# Designing a nanobody against 7,8-dihydroneopterin aldolase

The starting design is a nanobody (VHH) of 125 residues, and the model cannot settle on how it sits against its target, 7,8-dihydroneopterin aldolase from Deinococcus. All structures here are computed, and each effect comes from comparing predicted interfaces, with nothing measured.

Target sequence: MNSRVVLQGLEFFARHGVFAAETELGARFVVDAELHYPFADLNDDLSGAVNYAEAYALIAQLVTQERFDLIETLAARIARGLLAAHLPLQRVTVRVHKPAAPVAGIFRDIYAELTLDRETQSA

Starting nanobody: EVQLLESGGGLVQPGGSLRLSCAASGRTFEAGIMGWFRQAPGKGREFVATIRTFIGTTYYGDSVKGRFTISRDNSKNTAYLQMNSLRAEDTAVYYCAAGPVTGGIQTKPGEYYYWGQGTQVTVSS

Here is the predicted structure of the unmutated complex.
């Protein structure tokens, strides 16, 4: 199955990180989410699809209303949340970008990426 | 797991009002949709109302549209059903339900994973 809807470049202001400047001042975070589910049998019927407005709202809630030390943890939280909340999803890929990461260096971006599959034995 | 606890049922006169509450606990993230169903004696569970947890979109059964309002308090993980202009035919056990969402409108009981134990609403003189 290779079909997906992508929420790309979702921007948020949040306070994730271990350094005082991050938690006191906050920073811009960018999230991408690839929502993998079958398209072939939708029959133009919403019941088999993911509502991407709801997926966006869930991501926004996690990014802005929870706080984590690590973007890896935030990425995992988003991925598990999307799979738990959206029944048609079979796989999700989440990228959490931290372009203003407090690293002494010159770079365009730093991000964490996670791909999760739905467990077939979850009932 | 999501645990659901209903409250607010009771006896009310025709034309009266009642507010039901459904508090969700546990893995509440799996409650992307919350709703109410009702069951009168000898009948199946009838769809009453539903609310999308994250975007707040609501949908109502035809028999209650205009009289009932579903809402949610995001800070308390609690859904509410405000029931106005109550009639004898609204008498039933009201069940709170929750589960993951699809893109469609989820009006069938089988589309919900978690259920409360129900609260009785009786409308009589």
């Amino acid at each position: 199955m290779n079909s997906r809807v992508v929420l790309q470049g979702l921007e948020f202001f949040a306070r994730h990180g271990v350094f005082a400047a991050e938690t006191e001042l906050g920073a811009r975070f960018v999230v991408d989410a690839e929502l993998h589910y079958p398209f072939a049998d939708l029959n133009d019927d919403l019941s088999g699809a993911v509502n991407y407005a709801e997926a966006y709202a869930l991501i926004a809630q996690l990014v802005t209303q929870e706080r984590f030390d690590l973007i890896e943890t935030l990425a995992a939280r988003i991925a598990r949340g999307l799979l738990a909340a959206h029944l048609p999803l079979q796989r999700v890929t989440v990228r959490v970008h931290k372009p203003a990461a407090p690293v002494a260096g010159i770079f365009r971006d730093i991000y964490a990426e996670l791909t999760l599959d739905r467990e077939t034995q979850s009932a | 797991e999501v645990q659901l606890l209903e409250s607010g049922g009771g006896l009310v006169q025709p034309g009266g009002s009642l507010r039901l509450s459904c508090a969700a606990s546990g893995r509440t993230f799996e409650a992307g949709i919350m709703g109410w169903f009702r069951q009168a004696p000898g009948k199946g569970r009838e769809f009453v109302a539903t609310i999308r947890t994250f975007i707040g979109t609501t949908y109502y059964g035809d028999s209650v549209k205009g009289r009932f309002t579903i809402s949610r308090d995001n800070s308390k993980n609690t859904a509410y059903l405000q029931m106005n202009s109550l009639r004898a035919e609204d008498t039933a056990v009201y069940y709170c339900a929750a589960g993951p969402v699809t893109g469609g409108i989820q009006t069938k009981p089988g589309e919900y994973y978690y259920w409360g134990q129900g609260t009785q609403v009786t409308v009589s003189s």

Residues are numbered sequentially along each chain, without an antibody numbering scheme. Every change is made in the nanobody, and each design is compared with the parent, meaning the best design so far.

## 1. F29R

F29R, in CDR1, ranks worse than the starting design. It trades a hydrophobic ring for a long, positively charged side chain. Neither version has a reliable pose, so no particular contact can be blamed.

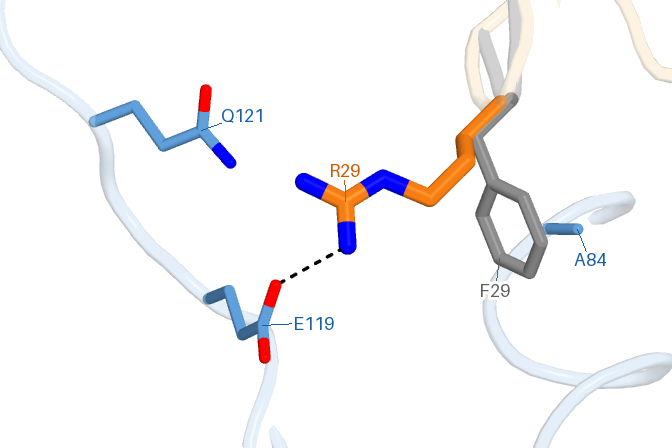
F29R near target A84, E119 and Q121, with the old binder laid onto the new pose, the old side chain in gray, the new one in orange and target residues in blue. These views use one predicted model apiece and draw its polar contacts as dashes; the text follows the consensus of the predictions, so the two can differ.

## 2. G104S

The predicted effect of G104S, in CDR3, is negative. Serine adds a small polar side chain and removes some of glycine's backbone freedom. The nanobody's placement stays uncertain, and the starting design remains the parent.

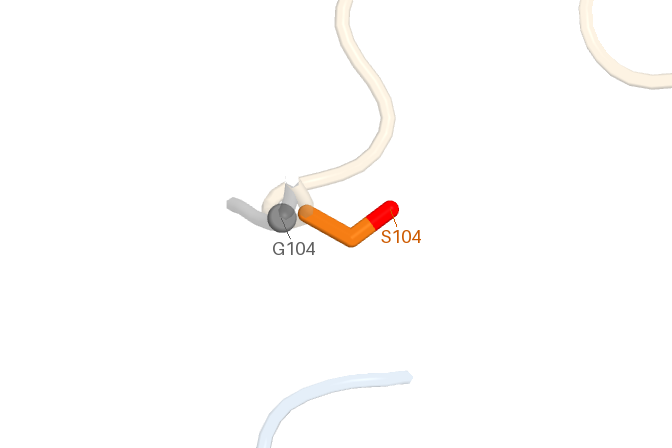
G104S, with the old binder laid onto the new pose and no target residue close enough to be drawn.

## 3. G104N

At the same position, G104N is expected to reduce affinity. Asparagine's amide can both donate and accept hydrogen bonds, but no dependable pose emerges in which to look for a partner.

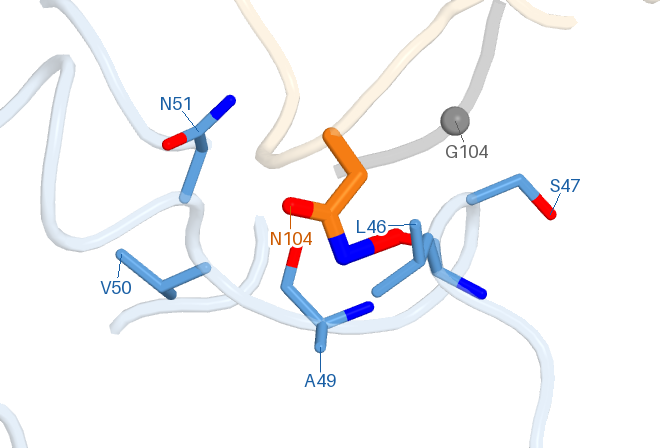
G104N with target L46, S47, A49, V50 and N51.

## 4. I55P

I55P, in CDR2, is predicted to weaken binding. Proline replaces a branched hydrophobic side chain, restricts the backbone and removes its amide hydrogen. With the interface undefined before and after, we cannot tell which of these matters.

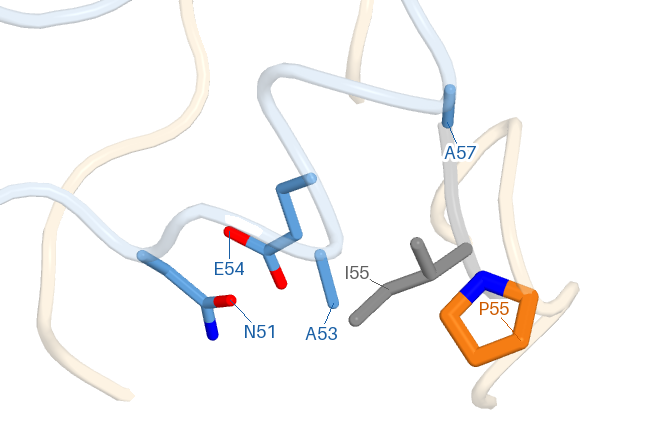
I55P with target N51, A53, E54 and A57.

## 5. G103E

Putting a negative charge into CDR3 with G103E is expected to hurt. The model still finds no convincing placement, so contacts offer no explanation.

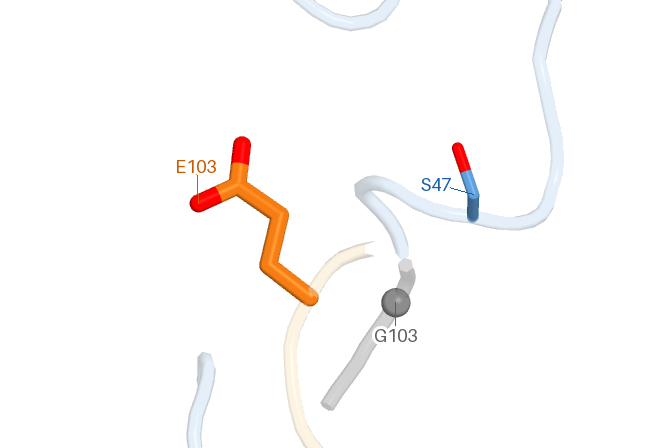
G103E near target S47, with the old binder laid onto the new pose.

## 6. G104L

G104L ranks worse than the parent, and its pose is also unresolved. Small polar, amide and hydrophobic replacements have now all lost to G104. This suggests that the loop benefits from glycine's flexibility or small size, though evidence from such uncertain structures is weak.

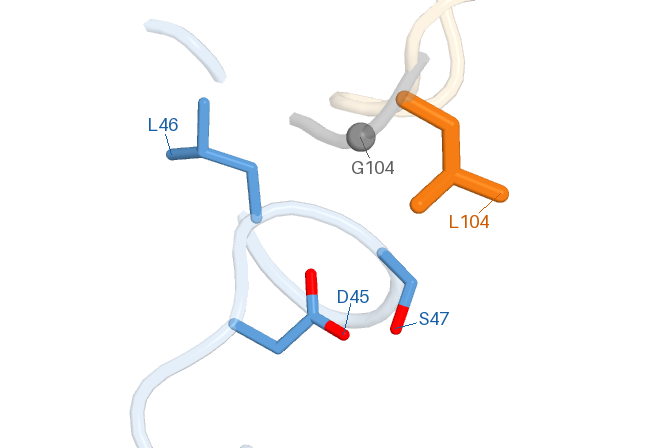
G104L with target D45, L46 and S47.

## 7. F54Y and V101T

Together, F54Y in CDR2 and V101T in CDR3 are predicted to strengthen binding greatly. For the first time the nanobody takes a well-defined pose. Y54 lies against A57, L58 and Q61 on a target helix, while T101 forms backbone-to-backbone hydrogen bonds with target A85 and L87, where another helix gives way to a loop.

Each change adds a hydroxyl while largely preserving shape. Tyrosine keeps a ring suited to covering alanine and leucine, and threonine keeps valine's branching, which favors an extended backbone. The T101 bonds use main-chain atoms that valine also has, so they do not show why threonine would be preferred. Neither change can take the credit alone, and both are carried forward in the new parent.

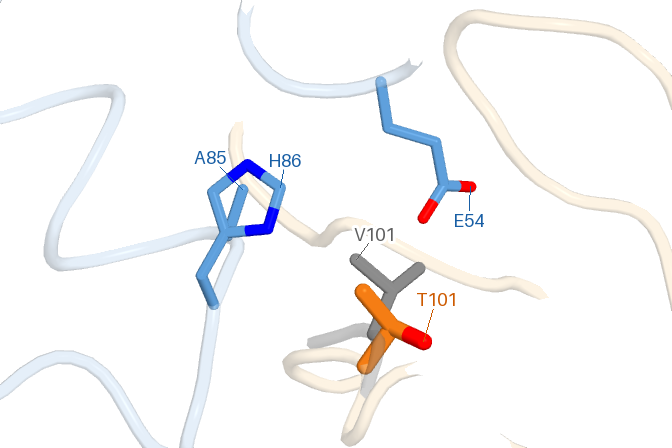
V101T with target E54, A85 and H86.

## 8. G32P

G32P, in CDR1, is expected to enhance affinity. G32 only grazes target E54 and A85, whereas the proline ring rests on A85, a good nonpolar match for its methyl group. Proline may also steady the loop.

Contacts shift elsewhere too. Nanobody Y54 gains a hydrogen bond to target Q61, and T101 now lies against target H86. Nanobody T102 gives up its hydrogen bond to the target S47 backbone and its contact with L87, forming a backbone-to-backbone bond with G48 instead. The gain may therefore come partly from a reseated interface. P32 is kept.

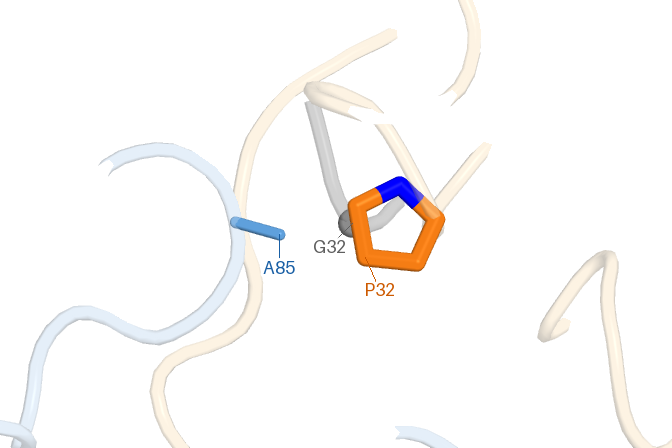
G32P with target A85.

## 9. Y54G

The predicted effect of Y54G is strongly negative. Tyrosine covers target A57 and L58 and hydrogen-bonds to Q61, while glycine keeps no stable contact at all. The neighboring nanobody residue I55 also loses its hold on target E54.

We can infer that the large side chain anchors CDR2 to this helix. Because ring and hydroxyl disappear together, the design does not tell us what the hydroxyl alone is worth.

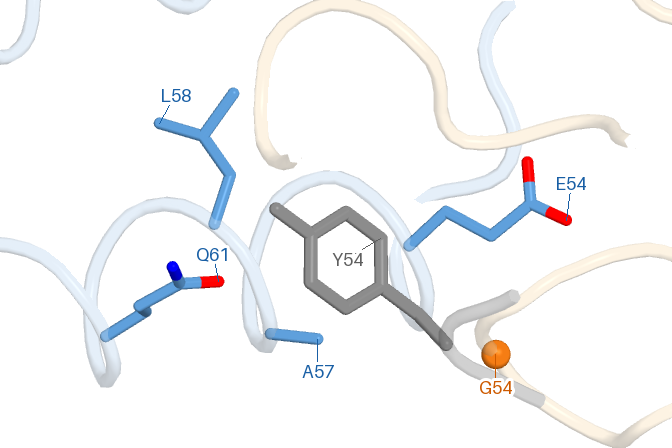
Y54G with target E54, A57, L58 and Q61.

## 10. E30G and G104F

Combining E30G in CDR1 with G104F in CDR3 ranks far worse, and the well-defined pose is lost. In the parent, E30 rests on target A84 and G104 just brushes target L46 and S47.

One change removes a contacting side chain, and the other puts a bulky ring where there was none. Trouble at position 104 would agree with the earlier replacements there, but either change, or both, could be responsible.

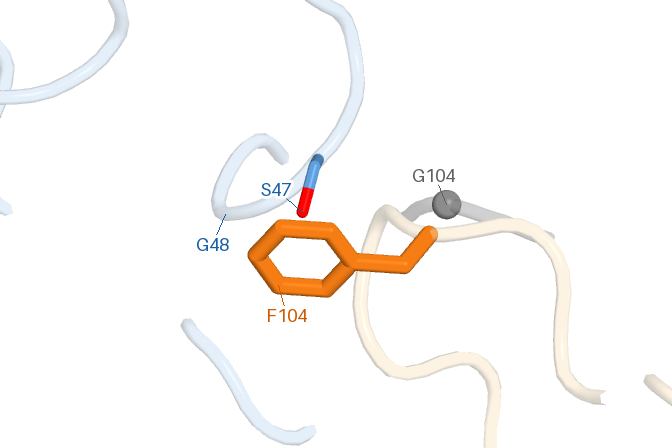
G104F with target S47 and G48, the variant laid onto the earlier design's pose.

## 11. P100E

P100E, in CDR3, is predicted to weaken binding sharply. P100 sits against target A85 and L87, and with glutamate the model can no longer place the nanobody reliably. A carboxylate is a poor partner for these nonpolar side chains. Losing proline may also loosen the backbone just before the hydrogen bonds made by T101.

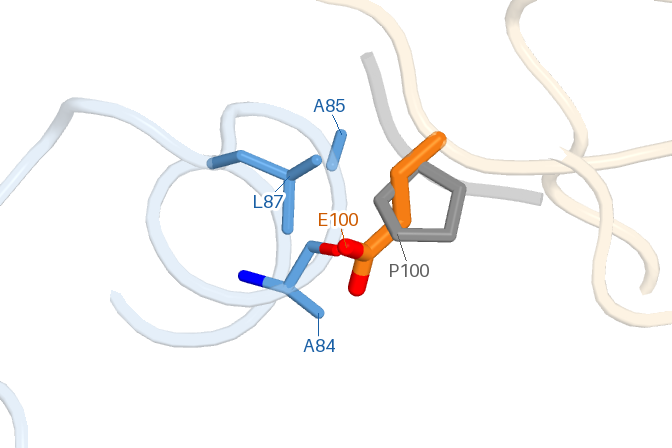
P100E with target A84, A85 and L87.

## 12. E30F

E30F leaves predicted binding about the same, so the parent keeps E30. Phenylalanine retains the contact with target A84 and reaches G81 as well, but the hydrogen bond from nanobody Y54 to target Q61 is lost. The gain and loss may cancel. Position 30 appears to accept quite different side chains and not to depend on a negative charge.

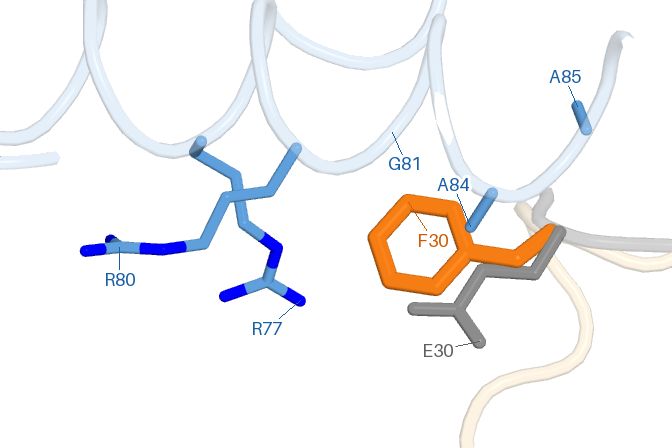
E30F with target R77, R80, G81, A84 and A85.

## 13. F29Y

F29Y is expected to help, and this design becomes the parent. F29 lies against target L58, L62, R77 and G81. Tyrosine keeps the contacts with both leucines and the glycine, but not with R77.

An aromatic ring suits this patch, where the leucines supply hydrophobic surface and glycine leaves room to approach the helix. That would also fit the poorer result for arginine, although it was tried before there was a reliable pose. No new hydrogen bond appears, so the contacts do not explain tyrosine's advantage over phenylalanine.

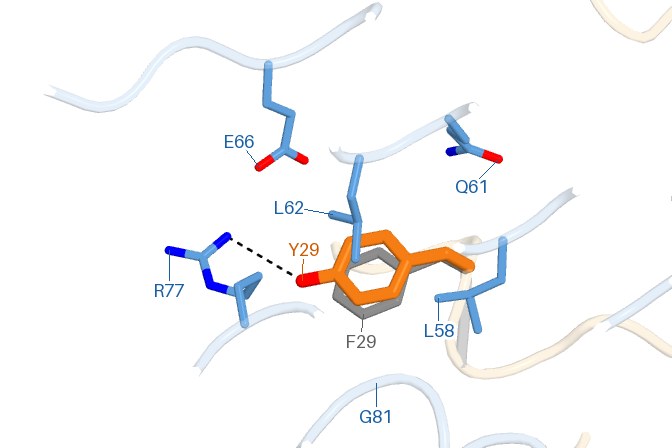
F29Y with target L58, Q61, L62, E66, R77 and G81.

## 14. P100L

P100L is expected to reduce affinity substantially. Leucine keeps proline's contacts with target A85 and L87 and adds A84. Elsewhere, nanobody R52 and T101 pick up contacts with target E54. However, two hydrogen bonds disappear: Y54 now merely rests against target Q61, and T102 loses its backbone bond to target G48.

More contact does not guarantee a better design. Since both a charged and a hydrophobic replacement fare badly, proline's compact ring and backbone constraint probably matter more than hydrophobicity alone.

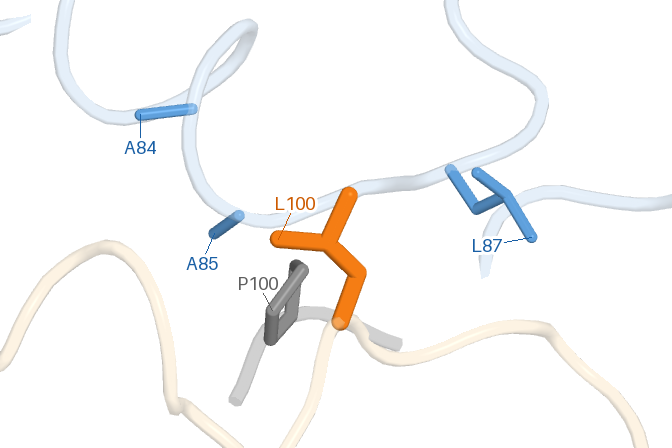
P100L with target A84, A85 and L87.

## 15. T102M and G104R

The CDR3 pair T102M and G104R is predicted to weaken binding. M102 lies against target L87 but lacks the backbone bond that T102 makes with G48. R104 presses on target S47, where glycine only skims L46 and S47, and nanobody Y54 loses contact with target L58.

The two longer side chains may shift the loop and disturb the fit farther away. Their separate effects are unknown, and neither is kept.

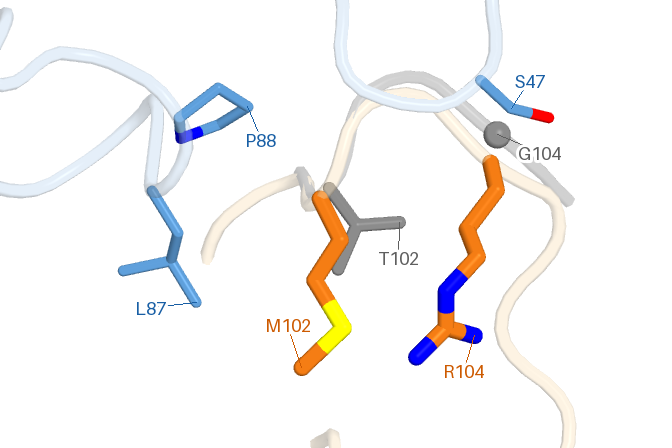
T102M and G104R with target S47, L87 and P88.

## 16. T28S

T28S, in CDR1, ranks worse than the parent. T28 touches target Q61 only lightly, and serine, one methyl group smaller, makes no lasting contact. Nanobody R52 and Y113 gain contacts with target E54 and L87 respectively, without rescuing the design. Threonine's branching may help shape the loop, but the contacts give little explanation.

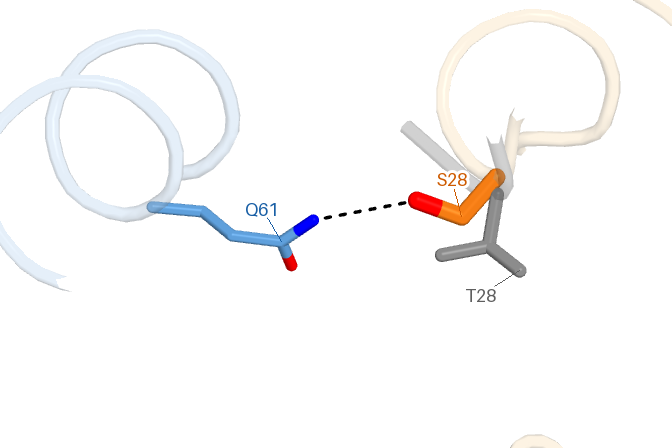
T28S with target Q61.

## What the target wants from a binder

The best design is number 13, which carries F29Y, G32P, F54Y and V101T. It ranks far better than the start and has a confidently predicted interface.

Final nanobody: EVQLLESGGGLVQPGGSLRLSCAASGRTYEAPIMGWFRQAPGKGREFVATIRTYIGTTYYGDSVKGRFTISRDNSKNTAYLQMNSLRAEDTAVYYCAAGPTTGGIQTKPGEYYYWGQGTQVTVSS

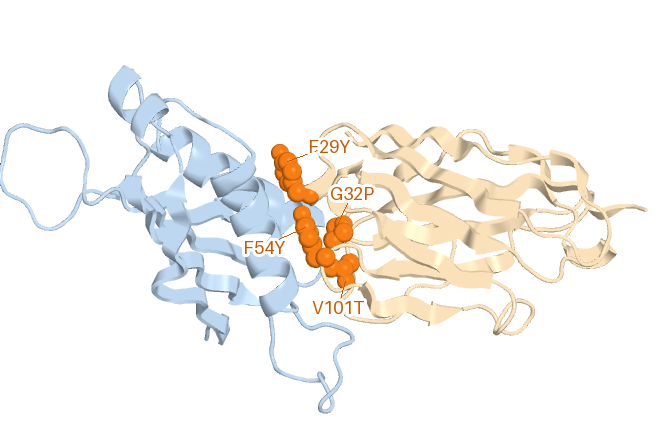
The whole final complex, with the target in pale blue, the binder in pale orange and side chains that differ from the start as orange spheres.

The predictions favor aromatic rings on the target's helical surface: nanobody Y29 over L58, L62 and G81, and Y54 over A57 and L58 with a hydrogen bond to Q61. Beside them, nanobody R52 forms a salt bridge with target E54 and I55 rests against the same residue, although neither was varied in this pose. Position 30, on target A84, accepts glutamate or phenylalanine.

Around target A85 and L87, the predictions favor compact, rigid residues, with P32 on A85 and P100 on both. The adjoining stretch of CDR3 binds largely through its backbone, T101 to target A85 and L87 and T102 to target G48, while T101 also lies against H86.

The changes to avoid are stripping the side chain from position 54, replacing P100 with a charged or bulkier residue, and trimming T28 to serine. The glycines at 103 and 104 also seem best left alone, though that evidence comes from uncertain poses or paired changes. Overall, the predictions favor covering the helices' nonpolar patches while preserving the CDR3 shape that pairs with the target's backbone.